# A minibinder for the transcriptional regulator MntR

The binder covers a mostly helical surface of MntR, a transcriptional regulator from Bacillota. One stretch of that surface mixes acidic side chains with exposed nonpolar ones, and a neighbouring patch is rich in leucine, isoleucine and phenylalanine. The 70-residue binder lays a helix along each, with a loop running between its two helices.

Target sequence: MDKIKESGENYLETILILMEKKGSVRSVDIVEELGYSKSSVSRGVNLLKEKGYIEIDSDGYISFTKDGDQAVKRIYERHRILTDFLISLGVPKSVAEDDACKIEHVISEKTMDIIKGMMSK

Starting design: SVLSPEFRRFLESRKARRRAVREQIRQQRQQQGQEEEEEEEAFANGTPEEQKEALARFYKLLAKALGINQ

Co-folded model of the target and the binder:
Amino acid sequence: MDKIKESGENYLETILILMEKKGSVRSVDIVEELGYSKSSVSRGVNLLKEKGYIEIDSDGYISFTKDGDQAVKRIYERHRILTDFLISLGVPKSVAEDDACKIEHVISEKTMDIIKGMMSK
Amino acid sequence: SVLSPEFRRFLESRKARRRAVREQIRQQRQQQGQEEEEEEEAFANGTPEEQKEALARFYKLLAKALGINQ
Repeated sequence: MDKIKESGENYLETILILMEKKGSVRSVDIVEELGYSKSSVSRGVNLLKEKGYIEIDSDGYISFTKDGDQAVKRIYERHRILTDFLISLGVPKSVAEDDACKIEHVISEKTMDIIKGMMSK
Repeated sequence: SVLSPEFRRFLESRKARRRAVREQIRQQRQQQGQEEEEEEEAFANGTPEEQKEALARFYKLLAKALGINQ
């Protein structure tokens, strides 16, 4: 299944945080927030653009596409499903959140959907 | 777009976790005398070993919950 790599998720999440804080985002804002090199940020941002998750206007301002919005929602949804599943099995909340973050990238979308179905019944 | 308080908290905790993992790896390599650092590596949510261990715990719990492991 096509999933965004962890580095791509980092950039999407960072853009979202910065949009809430500042109202507009350019690559320089991401460099400052993460402390990464300009070249690393440029590559990560351009990859998200090439994959259709963001757009960059002529002044360098970043916005989410429809696919980008869905990707961000899916990131949070995957985390919630897995965390809540672990809690339902008796895992303490803080441990469940920690474990979910560590494993959610290796669990397939189909498996996550089955787990979601188990939780909704 | 307007973020719910819960989603905003999730995003901030993920950012803090990624920063902590990067710093942990950086300090560990410094203590071992290793000099080359990958500033651009995205160890978002844990080291590979931590991820493997967490996955093993997950499958053990899942099997117990389904009654197929003893």

All structures and outcomes here come from computer prediction, and no binding has been measured. Each variant is built on the best design so far, and its swaps are carried forward only if it improves on that design. Swaps always refer to binder positions.

## F7L

F7, in the binder's first helix, rests against target L16, V72 and Y76. With F7L, the predicted association with the target is on par with the starting design, which stays in place. Leucine reaches only Y76, suggesting that a smaller nonpolar side chain is enough here.

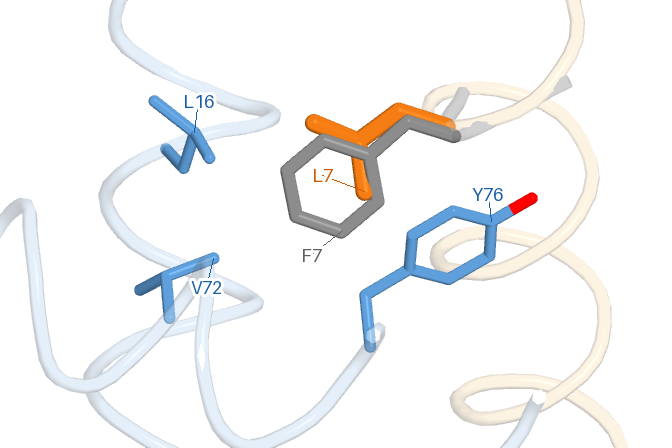
F7L beside target L16, V72 and Y76, with the old side chain in gray, the new one in orange and target residues in blue. Here and below, any dashes link polar atoms that lie close in one sampled model; the discussion ignores those that don't recur across predictions.

## R18I

R18, further along the first helix, lies against target N10 and forms a salt bridge with target E13. The predicted change in binding is a large decrease, and the model can no longer place the binder reliably. Isoleucine is short, branched and uncharged, so the likely cause is the loss of a long cationic side chain that suits this acidic spot.

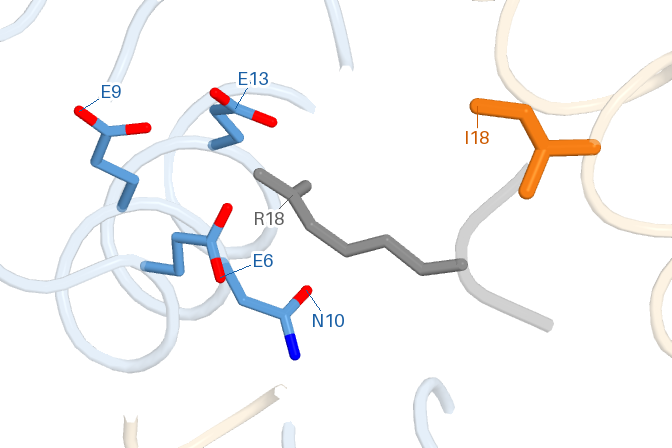
R18I, overlaid on the earlier design's pose, with target E6, E9, N10 and E13.

## E40R/A42L/Q51L/L62P

Loop residues E40 and A42 have no lasting contact with the target. In the second helix, Q51 hydrogen-bonds to target E6 and touches K102, while L62 meets target F85. After these swaps, the binder is expected to show a large loss in affinity. No dependable pose emerges. Proline inside a helix is a natural suspect because it breaks backbone hydrogen bonding, but its effect cannot be separated from the others.

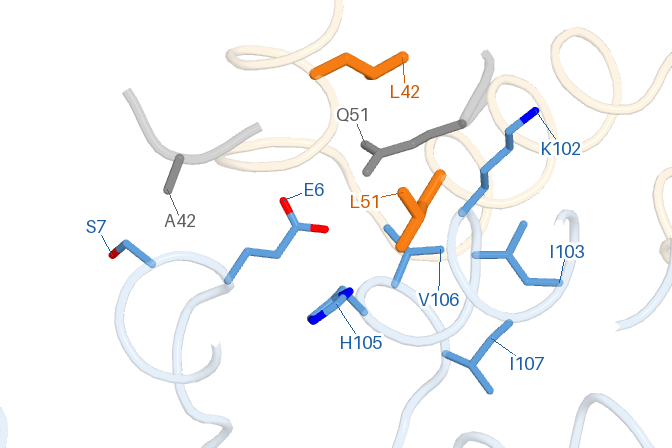
Q51L and A42L, overlaid on the earlier pose, near target E6, K102, H105 and V106.

## F7W/F10L/E39L/A54Y

F7 sits on target L16, V72 and Y76, and F10 on target I75, Y76 and H79. Loop residue E39 grazes target Y36, and A54 in the second helix faces target D99 and K102. The computed verdict is a steep loss in affinity, with the binder's placement left uncertain. Tryptophan and tyrosine both add bulk at positions already touching the target, so crowding is plausible.

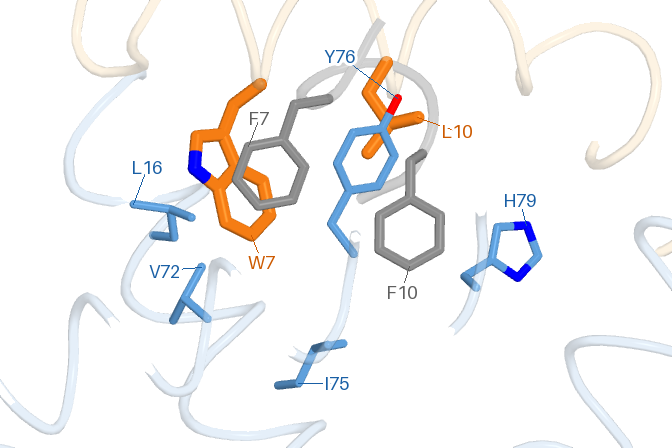
F7W and F10L, overlaid on the earlier pose, with target L16, V72, I75, Y76 and H79.

## N45L

N45, in the loop, touches target C101 and hydrogen-bonds to its backbone. The N45L variant is predicted to bind better and becomes the best design so far. Leucine keeps the contact with C101, and its backbone forms a hydrogen bond to target E6. Further away, binder A65 now reaches target F85 and binder L66 reaches target M118. A nonpolar side chain may suit the cysteine better, and the distant contacts suggest that the second helix also settles differently.

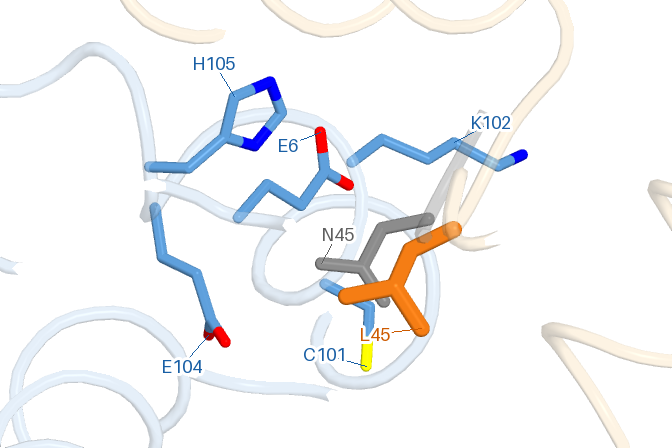
N45L with target E6, C101, K102, E104 and H105.

## F7Q/F43Y/A44G/L62R

F7 and L62 hold their nonpolar contacts, including target Y76 and F85 respectively. In the loop, F43 lies against target E6, S7 and N10, and A44 brushes target E6. On the prediction, this set is a loser for binding, and the N45L design stands. Q7 has no stable partner, Y43 and G44 only skim target E6, and R62 only skims target L89. Binder A65 also leaves target F85. Placing polar side chains against nonpolar patches under both helices probably contributes.

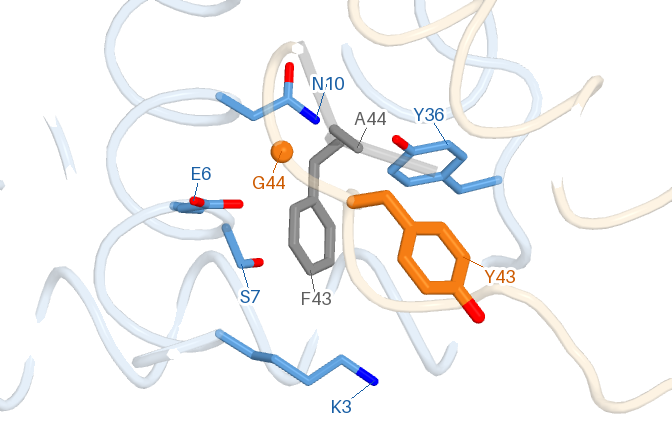
F43Y and A44G with target K3, E6, S7, N10 and Y36.

## E6M/L11M/R14M/L55M

In the first helix, binder E6 lightly touches target Y76 and R80, L11 nestles against target E13, L16 and I17, and R14 forms salt bridges with target E9, E13 and E104. L55, in the second helix, meets target I103 and V106. With methionine at all these positions, the modelled association is strongly disfavored relative to the best design so far. The model finds no trustworthy arrangement. Removing R14's charge from a cluster of glutamates is a likely contributor, though it is not tested alone.

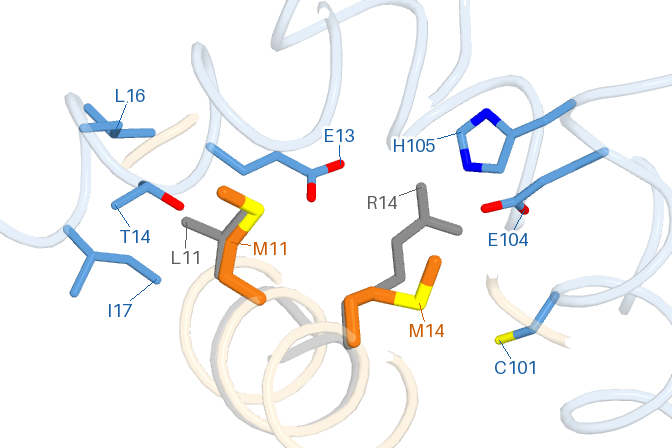
R14M and L11M near target E13, L16, I17 and E104.

## S1T/R14Q/L45F/L62Y

S1, at the binder's tip, makes no regular contact. R14 pairs with target E9, E13 and E104, L45 meets target C101 and E6, and L62 meets target F85. Predicted binding decreases sharply, and the pose is again unresolved. Glutamine can hydrogen-bond but cannot replace arginine's charge, which fits the methionine result. The larger rings at 45 and 62 could also be responsible.

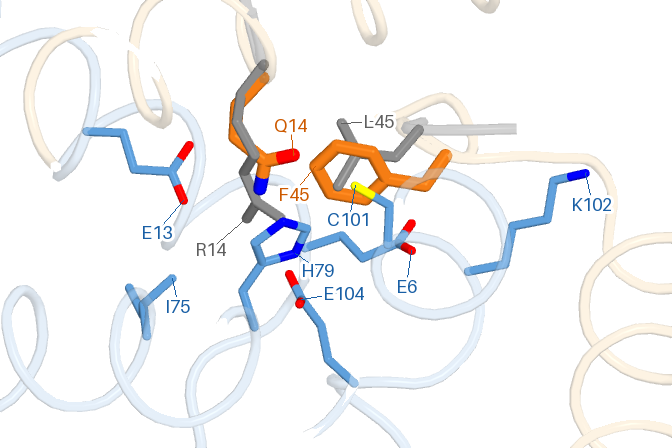
R14Q and L45F near target E6, E13, C101 and E104.

## E40F/A54L/L62A/A65I

In the best design so far, binder E40 hydrogen-bonds to target S40 and forms a salt bridge with target R43. A54 faces target D99 and K102, L62 touches target F85, and A65 touches target F85 and L89. After these swaps, the binder is expected to lose much of its affinity. With no reliable structure, the cause is open: the set removes the polar links at 40, enlarges two alanines and trims a leucine.

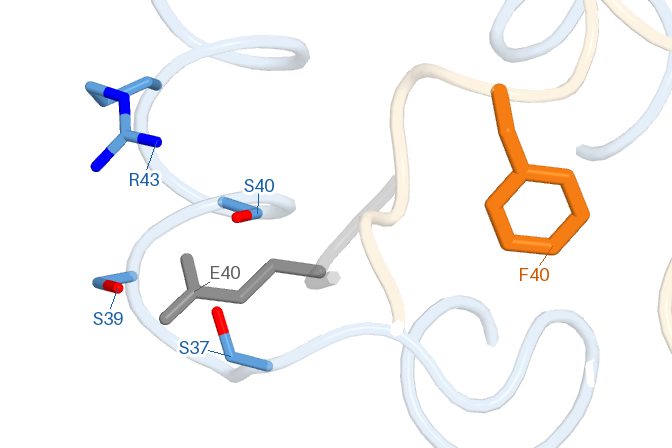
E40F, overlaid on the earlier pose, with target S37, S39, S40 and R43.

## E39D/G46A/Q51K/A65K

In the loop, E39 has no persistent partner and G46 just reaches target K102. In the second helix, Q51 touches target K102, and A65 touches target F85 and L89. The model's read is a gain in affinity, so this becomes the best design so far and all four swaps are carried forward.

K51 forms a salt bridge with target E6, and A46 sits against target K102. K65 keeps only the contact with target L89, while D39 remains free. Binder E38 gains hydrogen bonds to target S37 and S40, and binder L66 lets go of target M118. The new charge pair and the firmer loop contacts are plausible reasons, but no single swap can be credited.

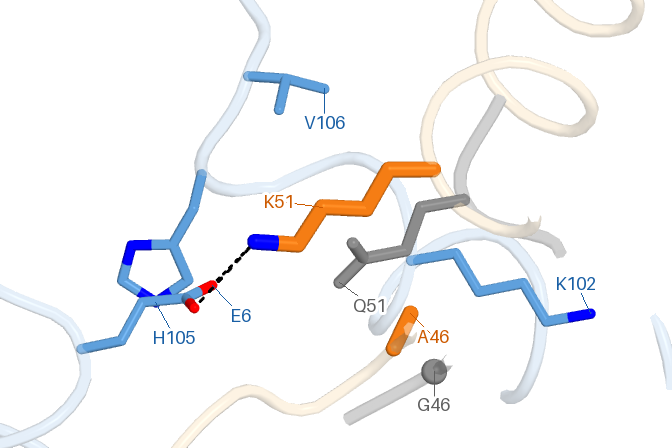
Q51K and G46A with target E6, K102, H105 and V106.

## F43A

Loop residue F43 now lies against target S7, Y11 and Y36. The F43A variant is predicted to bind about equally well and is not kept. Alanine touches target S7 and N10. Binder D39 gains a salt bridge with target R43, while binder E38 loses its hydrogen bonds to target S37. The loop seems able to rearrange and make up for the missing ring.

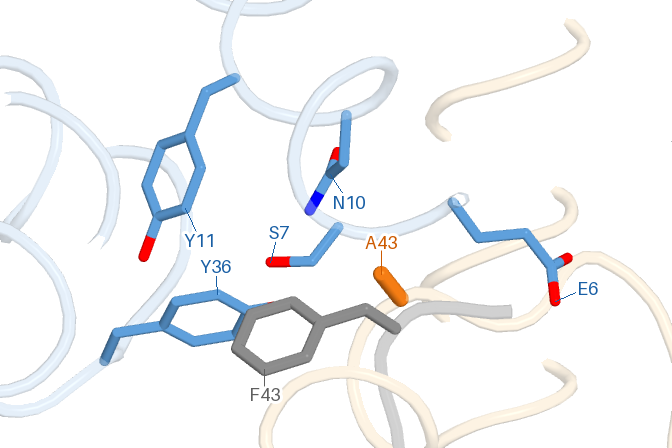
F43A with target E6, S7, N10, Y11 and Y36.

## E36P

E36 is a loop residue with no sustained target contact. The prediction rates E36P neutral for binding, so the design is unchanged. Proline makes no contact either, and the neighbours adjust a little: binder E38 leans on target S37, and binder E40 loses a hydrogen bond to the backbone of target E6. This part of the loop apparently accepts a more rigid residue.

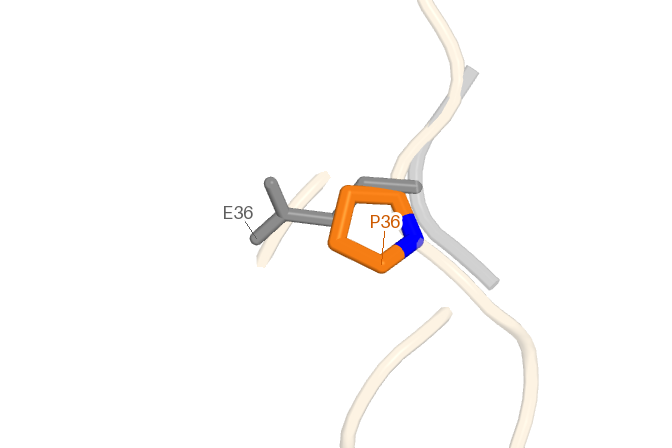
E36P, with no target residue close enough to be drawn.

## Q27A

Q27 sits in the first helix without engaging the target. With Q27A, the computed association is level with the best design so far, which is retained. Alanine is also clear of the target and suits a helix, which probably explains the tie. Binder F58 loses touch with target I115 at no evident cost.

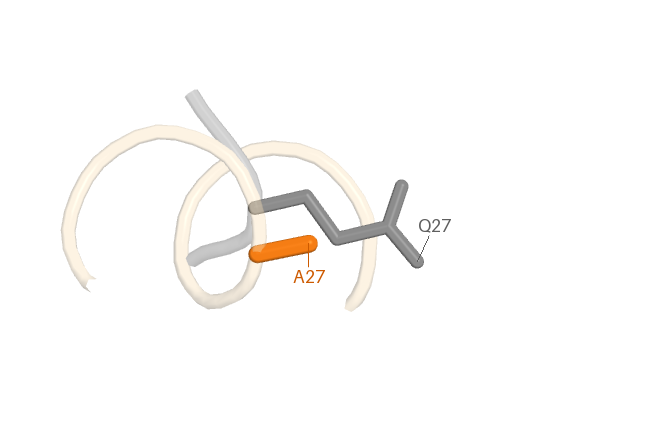
Q27A, which has no target residue near enough to show.

## E12K/R18D/F43M/A44N

In the first helix, E12 grazes target I17, and R18 touches target N10 and pairs with E13. In the loop, F43 meets target S7, Y11 and Y36, and A44 brushes target E6. The predicted change in binding is a large decrease.

D18 loses the salt bridge and only skims target Y36. K12 is free, M43 lies against target E6 and N10, and N44 still brushes target E6. Binder K15 gives up its salt bridge with target E33 for hydrogen bonds to target N10 and T14. As with R18I, losing the positive charge at 18 is a likely cause, and aspartate may also be repelled by the target's glutamates.

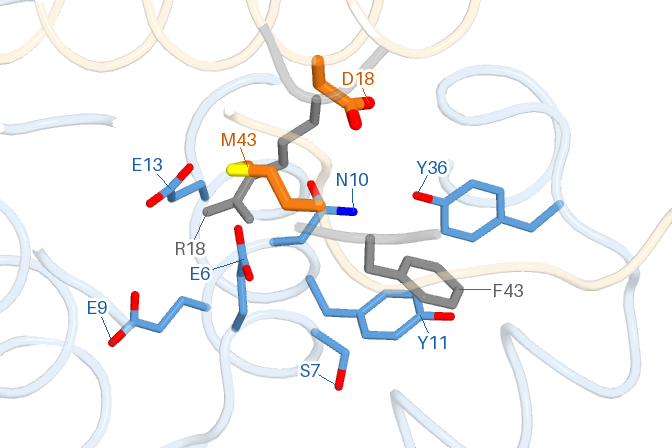
F43M and R18D near target E6, N10, E13 and Y36.

## R8Q/F10L/A44R/L55Y

R8, in the first helix, forms a salt bridge with target E20, and F10 covers target I75, Y76 and H79. A44 brushes target E6, and L55 touches target V106. After these swaps, the binder is expected to show a loss in affinity.

Q8 has no partner, and L10 no longer reaches target I75. R44 rests against target E6 and Y55 extends to target I107, but binder E38 and E40 lose hydrogen bonds. The added contacts apparently do not make up for those lost.

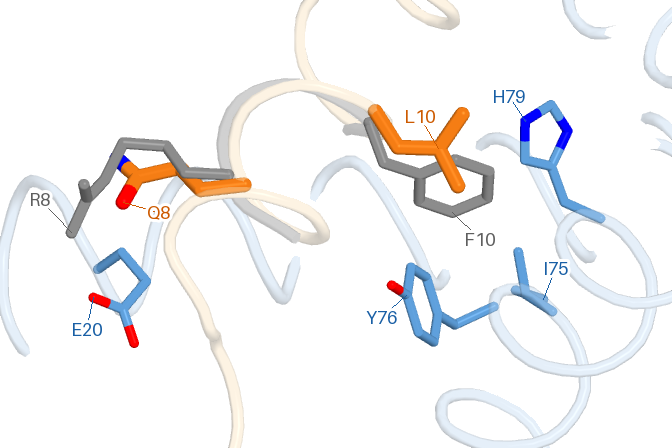
F10L and R8Q with target E20, I75, Y76 and H79.

## F7L with the accumulated swaps

F7 still rests on target L16, V72 and Y76, now in a design that carries N45L and E39D/G46A/Q51K/A65K. The model's read on F7L is no real difference, so phenylalanine stays. Leucine again touches only Y76. Binder L3 picks up target L16, which may partly compensate.

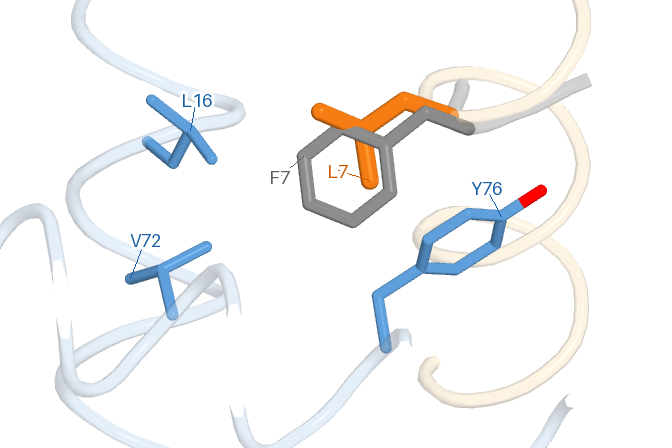
F7L with target L16, V72 and Y76.

## E6Q/L11E/E12R/F58Y

Binder E6 now hydrogen-bonds to target Y76 and forms a salt bridge with target R80. L11 lies against target E13, L16 and I17, and E12 grazes target I17. F58, in the second helix, sits among target F85, L86, I103, I107 and I115. This variant is predicted to bind far worse, and its position on the target is undetermined. Glutamate at 11 would put a negative charge beside target E13, and tyrosine at 58 would bring a hydroxyl into a greasy pocket. Either could be costly.

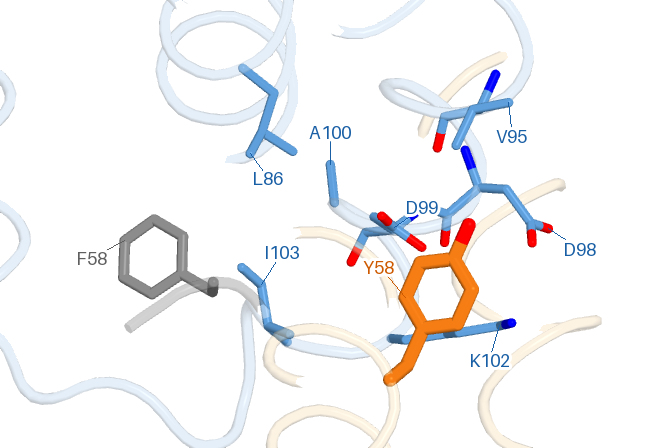
F58Y, overlaid on the earlier pose, near target L86, D99, K102 and I103.

## The resulting design

The best design overall carries E39D/N45L/G46A/Q51K/A65K. It is predicted to bind far better than the starting design, and its interface is modelled with confidence.

Final sequence: SVLSPEFRRFLESRKARRRAVREQIRQQRQQQGQEEEEDEEAFALATPEEKKEALARFYKLLAKKLGINQ

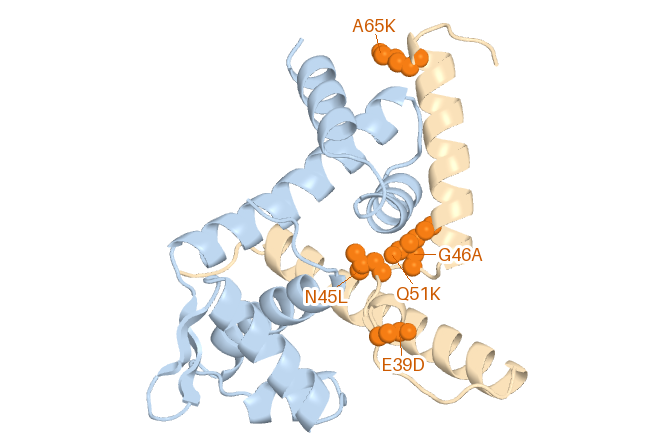
The final complex, with the target in pale blue, the binder in pale orange and the side chains that differ from the start as orange spheres.

## What MntR wants from a binder

The predictions favor a first helix that presents positive charges to the target's acidic residues: R8 to E20, R14 to E9, E13 and E104, K15 to E33, R17 to D98, and R18 to E13. The case for R18 is the most direct, since replacing it alone is very costly. Between these charges, binder F7, F10 and L11 supply nonpolar cover for target L16, I17, V72, I75 and Y76, and leucine does about as well as phenylalanine at 7.

On the second helix, the favored design keeps binder L55, F58 and L62 against the nonpolar patch around target F85, I103 and V106. Leucine at loop position 45, against target C101, is the only swap that improves predicted binding by itself. Alanine at 46 and lysine at 51, facing target K102 and E6, belong to a set that helps as a whole. Binder positions 27, 36 and 43 each tolerate the swap tried there alone.

The predictions argue against removing the positive charge at 14 or 18, putting polar side chains on the nonpolar patches, enlarging A54, and placing proline in the second helix. Except for position 18, these warnings rest on swaps made in groups and are less certain.